The target is Sigma 54 modulation protein / S30EA ribosomal protein, possibly a single domain of it.

Target sequence: MELQVNAAEGMQTSTALEDHIRAKLAGVERRFGERVTRVETYLKDVNAGKGGVDTTCTLEAHPSGLNPVVVESQATDAYSATHDAARKLEKALEHRFARAEGPHR

Starting minibinder sequence: SMEGATLAAIVFRAYNLIQRLRARGMYRTARRLDRARRRVMPRILNEDLDDDAYERLRQRALRVLRRIERALQ

Predicted structure:
Amino acid sequence: MELQVNAAEGMQTSTALEDHIRAKLAGVERRFGERVTRVETYLKDVNAGKGGVDTTCTLEAHPSGLNPVVVESQATDAYSATHDAARKLEKALEHRFARAEGPHR
Amino acid sequence: SMEGATLAAIVFRAYNLIQRLRARGMYRTARRLDRARRRVMPRILNEDLDDDAYERLRQRALRVLRRIERALQ
Repeated sequence: MELQVNAAEGMQTSTALEDHIRAKLAGVERRFGERVTRVETYLKDVNAGKGGVDTTCTLEAHPSGLNPVVVESQATDAYSATHDAARKLEKALEHRFARAEGPHR
Repeated sequence: SMEGATLAAIVFRAYNLIQRLRARGMYRTARRLDRARRRVMPRILNEDLDDDAYERLRQRALRVLRRIERALQ
């Protein structure tokens, strides 16, 4: 399973943040890595101008032979936003593949 | 060209180009176009989209992206 990380222009990133994203997606790779070819991560900062930085994490997974699965979470930082989005992605992929496997499973 | 890109990639590109409008001081234009971009994303977050619904949203996202590109020219 290939992982791509895309941060919005002007957003500060780091090796530590990228390692965190890979660690949060390790569960997706263990459960679905043979059926998911790629996961793309999109990070952006949304500054409301009333304090705090809101980070949005969008995850797009590419299951073989199916339409992409997209989930999104917003939190006060990139670490929390990624954690929440990864959890949503696991549930979305679980649901998608349960339908594909049919009732005899 | 974004014609072959996924819906999320198109919407993310649009977000970055809107930030460029803001950097040029085009705040009203950027706000209007960002609202259009955000309206596409809520539909995509429903994992039950069939192929036709997905493609219709992707085409809508491309139209929004083109509007932003024209505003930057």

All structures and binding effects described here are computed predictions, not measurements.

## Step 1: F12D/N16D

Both mutations lie in binder helix 1. F12 packs against target N6, A7, A8 and Y42, while N16 rests on target E9 and hydrogen-bonds to its backbone. The variant comes out far behind the starting design in the prediction and is dropped. It has no reliable pose. Replacing a packed ring with a charge and placing an acid beside E9 could both be costly, but their effects cannot be separated.

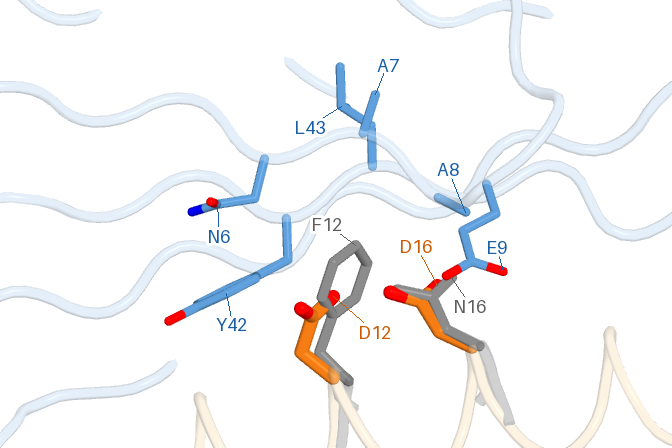
F12D/N16D overlaid on the earlier pose near target N6, A7, A8, E9 and Y42, with old side chains gray, new ones orange and target residues blue. In every panel, a dashed line is a polar contact in that particular model; the text follows the consensus of the predictions, so the two can differ.

## Step 2: L49H/Y54A

Binder L49, in a loop, has no consistent target contact, and Y54 in helix 3 packs on target loop residue P68. The prediction puts the pair behind, so the starting design remains the current lead. H49 makes a backbone hydrogen bond to target N67, but A54 loses contact with the target. Aromatic rings stack well on proline, and that loss may outweigh the new bond.

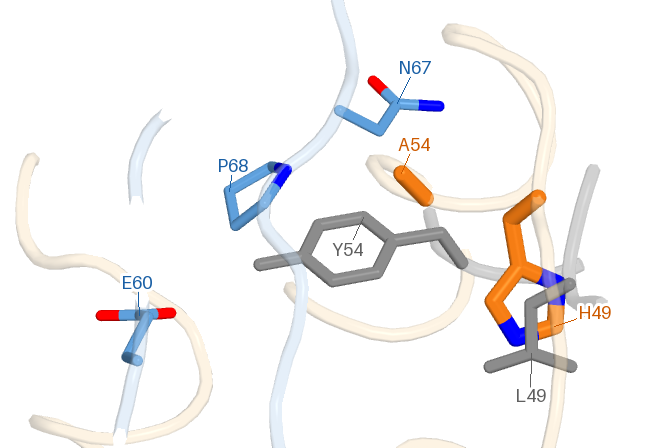
Y54A and L49H with target E60, N67 and P68.

## Step 3: F12M

The binder's F12 ring, which covers target N6, A7, A8 and Y42, is exchanged for methionine. This comes out ahead in the prediction and becomes the current lead. M12 keeps target A8 and Y42 and reaches L43 and K44 in place of N6 and A7. Binder T6 moves its hydrogen bond from target E60 to E40, and binder A9 now packs on Y42. A flexible nonpolar chain seems to suit this patch, although the neighboring shifts may also contribute.

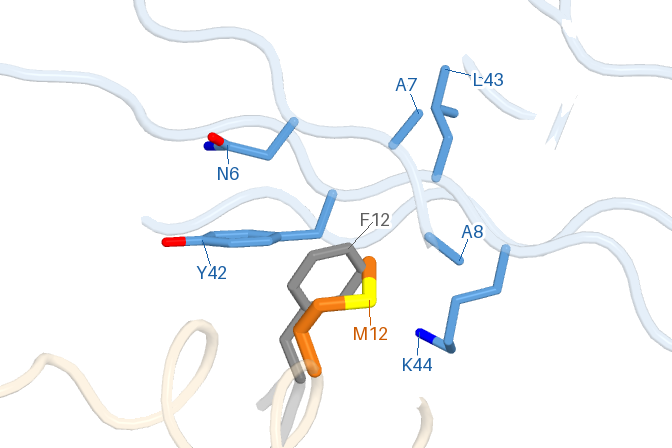
F12M among target N6, A7, A8, Y42, L43 and K44.

## Step 4: M12A/D52S

Binder M12 lies against target A8, Y42, L43 and K44, whereas D52 in helix 3 only grazes target N67. Together the mutations come out far behind in the prediction, and the lead is unchanged. No dependable binding pose emerges. Alanine is probably too short to fill the space that methionine occupies, though a role for D52S is not excluded.

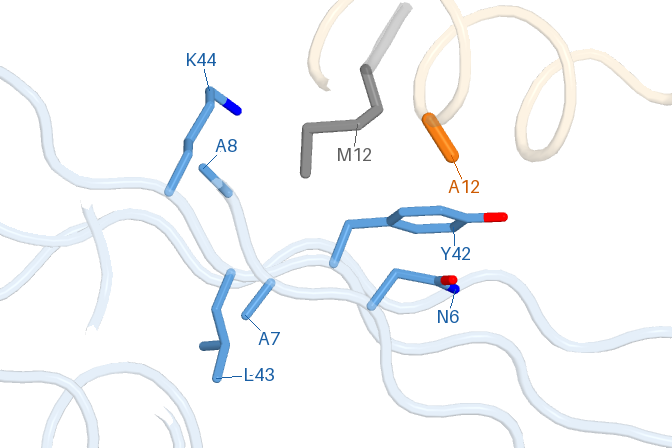
M12A with target N6, A7, A8, Y42, L43 and K44.

## Step 5: T6Y

Binder T6, in the loop before helix 1, hydrogen-bonds to target E40 and packs against E40, E60 and H62. With tyrosine here, the design comes out far behind in the prediction and is not kept. The binder can no longer be placed with confidence. Tyrosine retains a hydroxyl but carries it on a long, bulky ring, which probably fits poorly where threonine sits close to the glutamates.

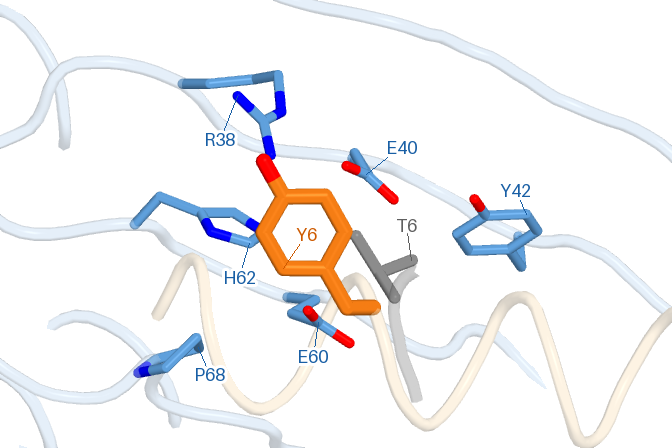
T6Y superimposed on the earlier pose, with target E40, Y42, E60 and H62.

## Step 6: A8F/I44V

Binder A8 in helix 1 packs on target Y42 and E60 and makes a backbone hydrogen bond to E60. Binder I44 in helix 2 packs on target V70. In the prediction, this pair comes out far behind the current lead, which stands. The pose is uncertain. Phenylalanine may crowd the close approach to the target's strands, and valine may fall short of V70, but neither is tested alone.

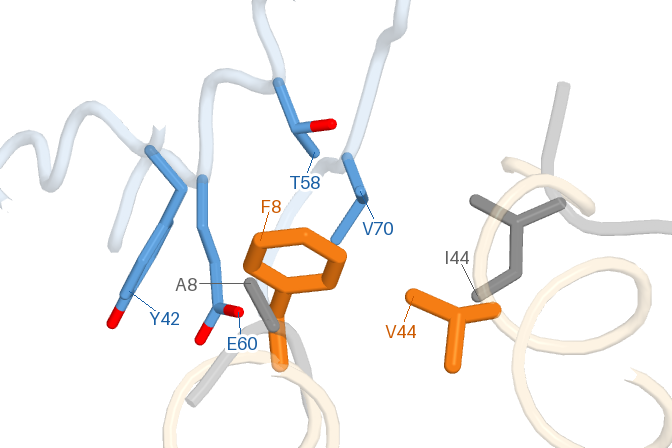
A8F/I44V near target Y42, T58, E60 and V70.

## Step 7: M12L/I44L

Leucine replaces both binder M12, which contacts target A8, Y42, L43 and K44, and binder I44, which contacts target V70. The result comes out far behind in the prediction and is discarded. It settles into no convincing pose. Since both positions stay nonpolar and similar in size, side-chain shape probably matters at one or both.

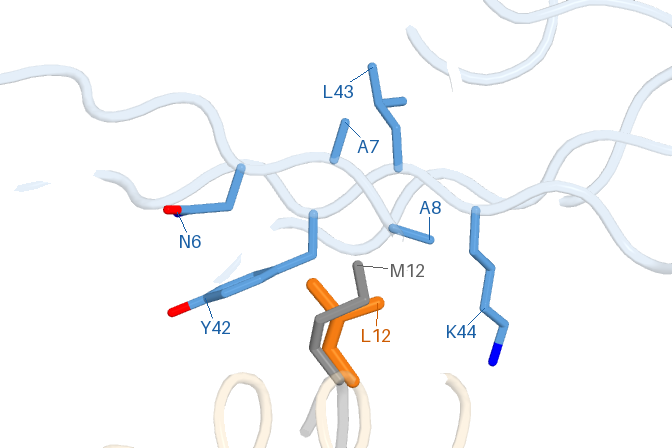
M12L beside target N6, A7, A8, Y42, L43 and K44.

## Step 8: L7P/D51N

Binder L7, at the start of helix 1, only brushes target E60 and V70. D51 in helix 3 makes a backbone hydrogen bond to target N67. The combination comes out ahead in the prediction and joins F12M in the current lead.

P7 has no steady contact, and N51 hydrogen-bonds to N67. Binder T6 returns its hydrogen bond from E40 to E60, M12 gains target A7, and E47 gains a backbone hydrogen bond to target R96, while binder A8 loses Y42. Proline may steady the start of the helix, and a neutral amide may pair well with N67, but the gain cannot be assigned to either.

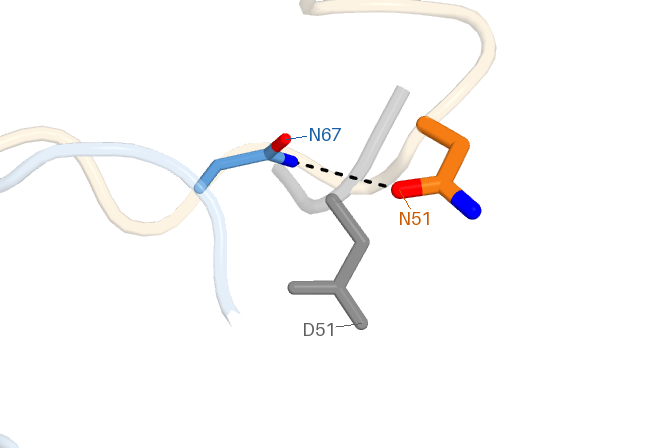
D51N and target N67, with the old binder laid onto the new pose.

## Step 9: T6P

In the current lead, binder T6 packs on target E60 and hydrogen-bonds to it. Proline at this position comes out far behind in the prediction, so threonine stays. P6 makes only glancing contact with target E40, Y42 and E60. Binder A8 and A9 gain Y42 and M12 gains L43, but L45 loses V70 and Y54 loses N67. Proline cannot donate a hydrogen bond, which, together with step 5, suggests a need for a compact donor here.

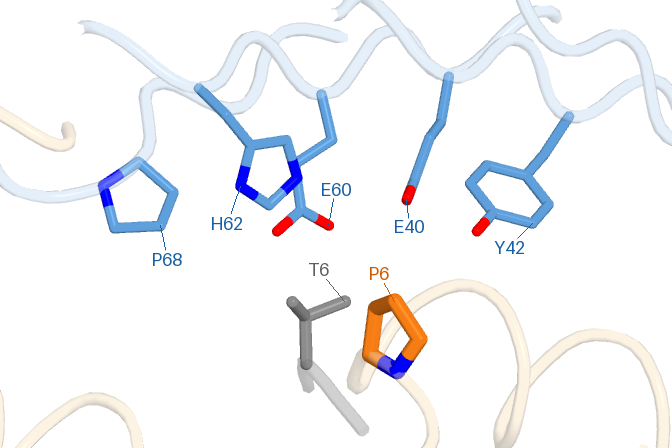
T6P with target E40, Y42, E60 and H62.

## Step 10: I44A/D50E

Binder I44 packs on target V70, and loop residue D50 is only marginally in contact with target N67. The prediction has the double mutant coming out far behind, and it is set aside. A44 has no stable contact, and E50 just reaches target R99. Binder E47 loses its backbone bond to R96, while A8 regains Y42. Lost nonpolar packing on V70 is a plausible cause, although every change at position 44 has come with a second mutation.

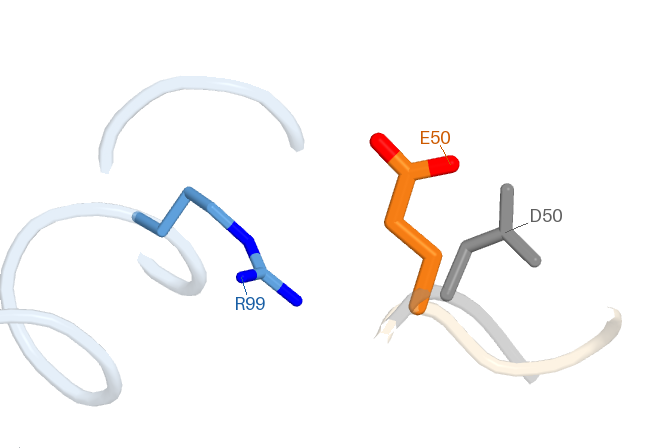
D50E and target R99, with the old binder superimposed on the new pose.

## Step 11: T6N/M12V

Binder T6 hydrogen-bonds to target E60, and M12 packs on target A7, A8, Y42 and K44. Changing both gives a design that comes out far behind in the prediction, leaving the lead as it was. No trustworthy pose is found. Asparagine can donate a hydrogen bond, but with a different geometry from threonine, and valine lacks the reach of methionine. Either could be responsible.

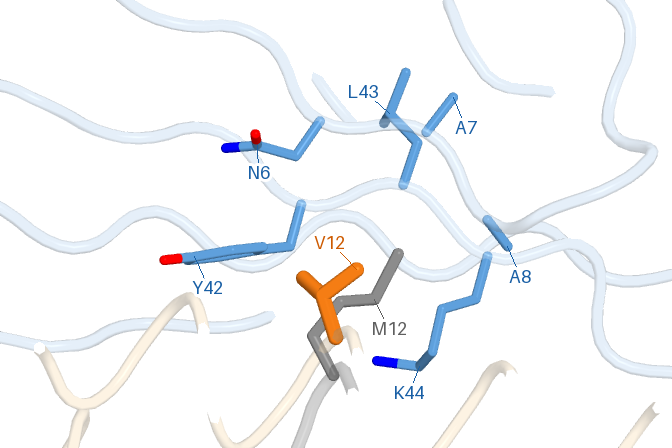
M12V overlaid on the earlier pose, with target N6, A7, A8, Y42, L43 and K44.

## Step 12: R20M

Binder R20 in helix 1 forms a salt bridge with target loop residue E9. Methionine comes out far behind in the prediction, and arginine is retained. M20 makes no lasting contact, and binder M12 loses target A7. Because methionine is also long and favors helices, the missing positive charge is the likeliest explanation.

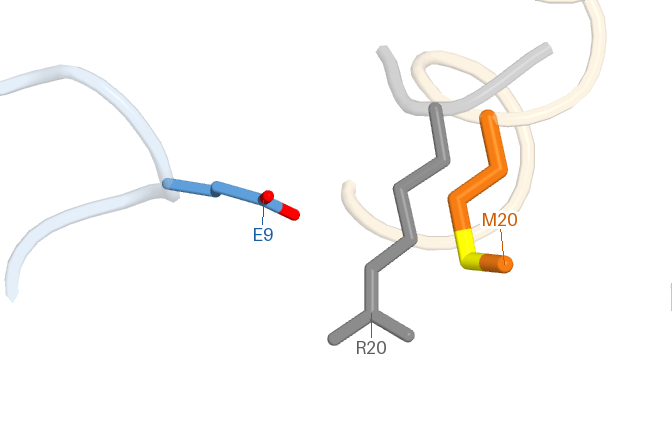
R20M opposite target E9.

## Step 13: N16G

Binder N16 packs on target E9 and hydrogen-bonds to its backbone. Without this side chain, the design comes out far behind in the prediction and is not carried forward. Its placement on the target becomes unreliable. Glycine removes the amide and may also loosen helix 1. The aspartate in step 1 likewise lacks a side-chain donor, consistent with a need for one here.

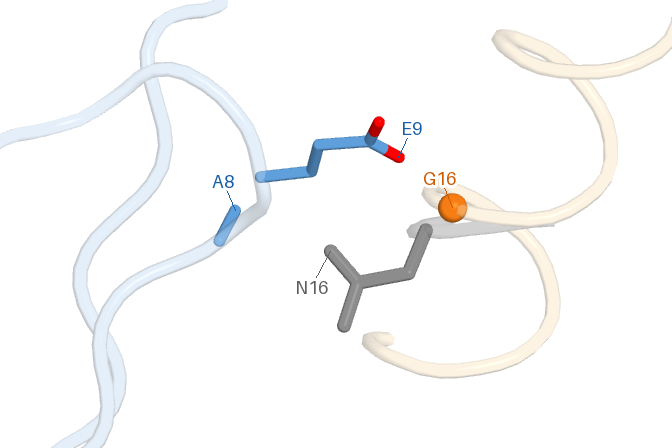
N16G next to target A8 and E9.

## Step 14: M12F

This mutation restores the original residue at binder position 12, where methionine packs on target A7, A8, Y42 and K44. Phenylalanine comes out ahead in the prediction, and the current lead now differs from the start only by L7P/D51N. F12 keeps all of methionine's partners and adds target N6. The order is the reverse of step 3, so the preference appears to depend on context. L7P/D51N may seat the helix so that the ring reaches K44 as well as its original partners.

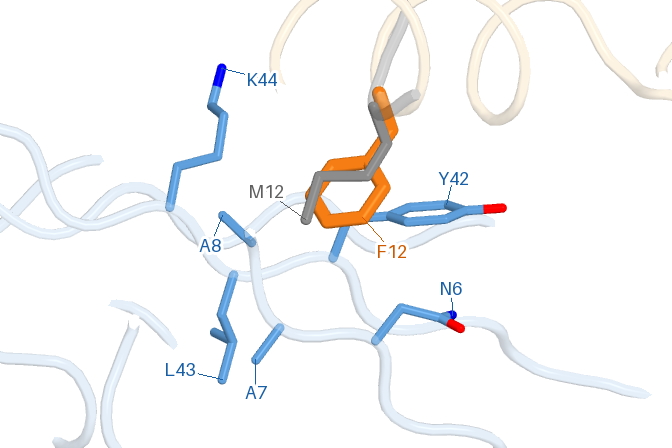
M12F among target N6, A7, A8, Y42, L43 and K44.

## Step 15: P42D/E47D

Binder P42 in helix 2 has no regular target contact, and loop residue E47 touches target R96 only lightly. The pair comes out ahead in the prediction, and both mutations enter the current lead. Neither aspartate contacts the target steadily, but binder M41 now packs on target T58. Removing a proline may let helix 2 settle differently, though the contacts do not show which mutation helps or why.

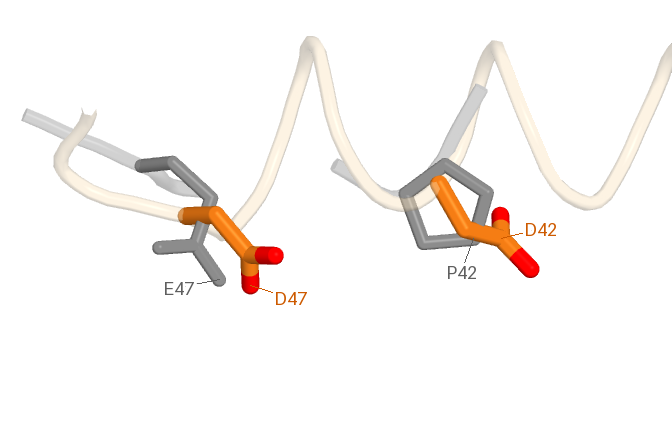
E47D and P42D, with no target residue close enough to be drawn.

## Step 16: A9D

Binder A9 in helix 1 makes only slight contact with target Y42. In the prediction, aspartate comes out far behind, so alanine remains. D9 hydrogen-bonds to Y42 but sits close to target E40 and E60. Binder A8 loses V70 and F12 loses K44, while L49 gains a backbone bond to N67. Repulsion from the glutamates probably outweighs the added hydrogen bonds.

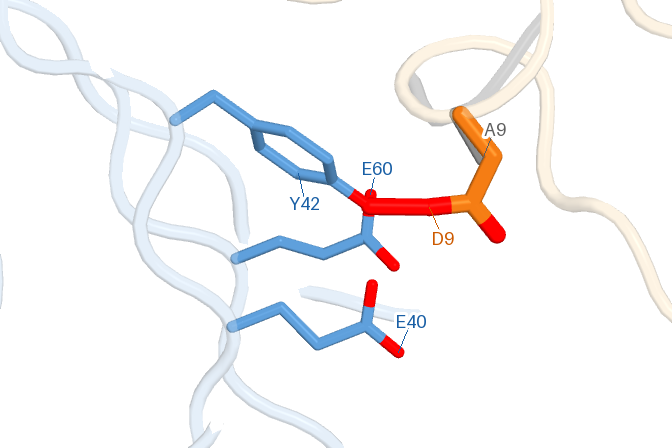
A9D with target E40, Y42 and E60.

## Step 17: F12Y

A hydroxyl is added to binder F12, which packs on target N6, A7, A8, Y42 and K44. The variant comes out behind in the prediction, and phenylalanine is kept. Y12 hydrogen-bonds to the backbone of target N6, A8 and L43 and packs on L43, but no longer on A7 or K44. Binder M41 also loses T58. Accommodating the hydroxyl may shift the ring, with the new bonds failing to repay the lost packing.

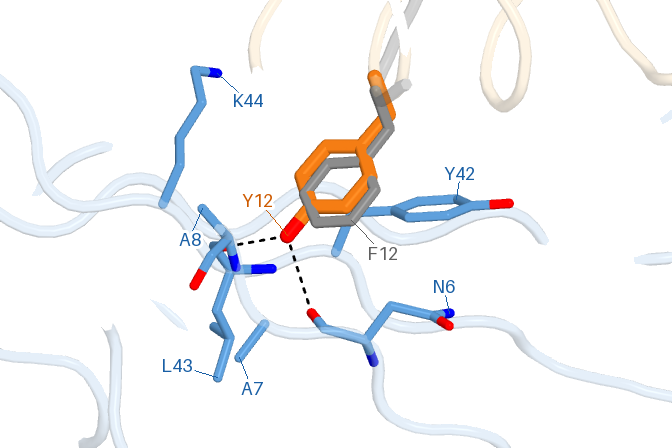
F12Y with target N6, A7, A8, Y42, L43 and K44.

## Final design and target preferences

The best design is the lead from step 15, carrying L7P/P42D/E47D/D51N. It comes out far ahead of the starting design in the prediction, with a confidently modelled interface.

Final sequence: SMEGATPAAIVFRAYNLIQRLRARGMYRTARRLDRARRRVMDRILNDDLDNDAYERLRQRALRVLRRIERALQ

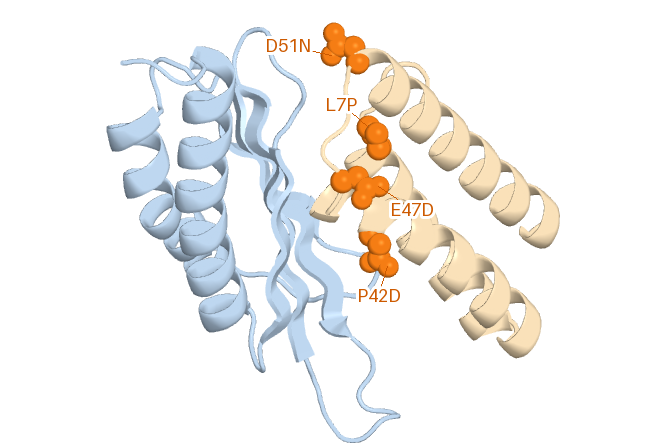
The final complex, with the target pale blue, the binder pale orange and side chains that differ from the start as orange spheres.

The predictions favor a binder anchored by helix 1 and the loop before it. Position 12 calls for a large nonpolar side chain against target A8, Y42 and K44: phenylalanine in the final context, or methionine in the starting one. Threonine at 6 supplies a compact donor to target E60, asparagine at 16 bonds to the backbone of target E9, and arginine at 20 pairs with its charge. Alanine appears to suit binder positions 8 and 9, close to the target's strands.

Further along the binder, the favored design keeps nonpolar M41, I44 and L45 against target T58 and V70 to E72, with N51 and Y54 on the N67–P68 loop. Binder Y15 packs on target A8 and K44, and D48 forms a salt bridge with target R99, though neither is tested by mutation. The retained mutations make little direct contact apart from N51, and are supported only as pairs.

The predictions disfavor an acid near target E40 and E60, tyrosine or proline at binder position 6, tyrosine at 12, and removal of the amide at 16 or the charge at 20. Paired mutations also argue, less directly, against smaller or branched residues at 12, bulk at 8, and replacing I44 or Y54. Added hydrogen bonds bring no predicted benefit in the variants that give up close packing to make room for them.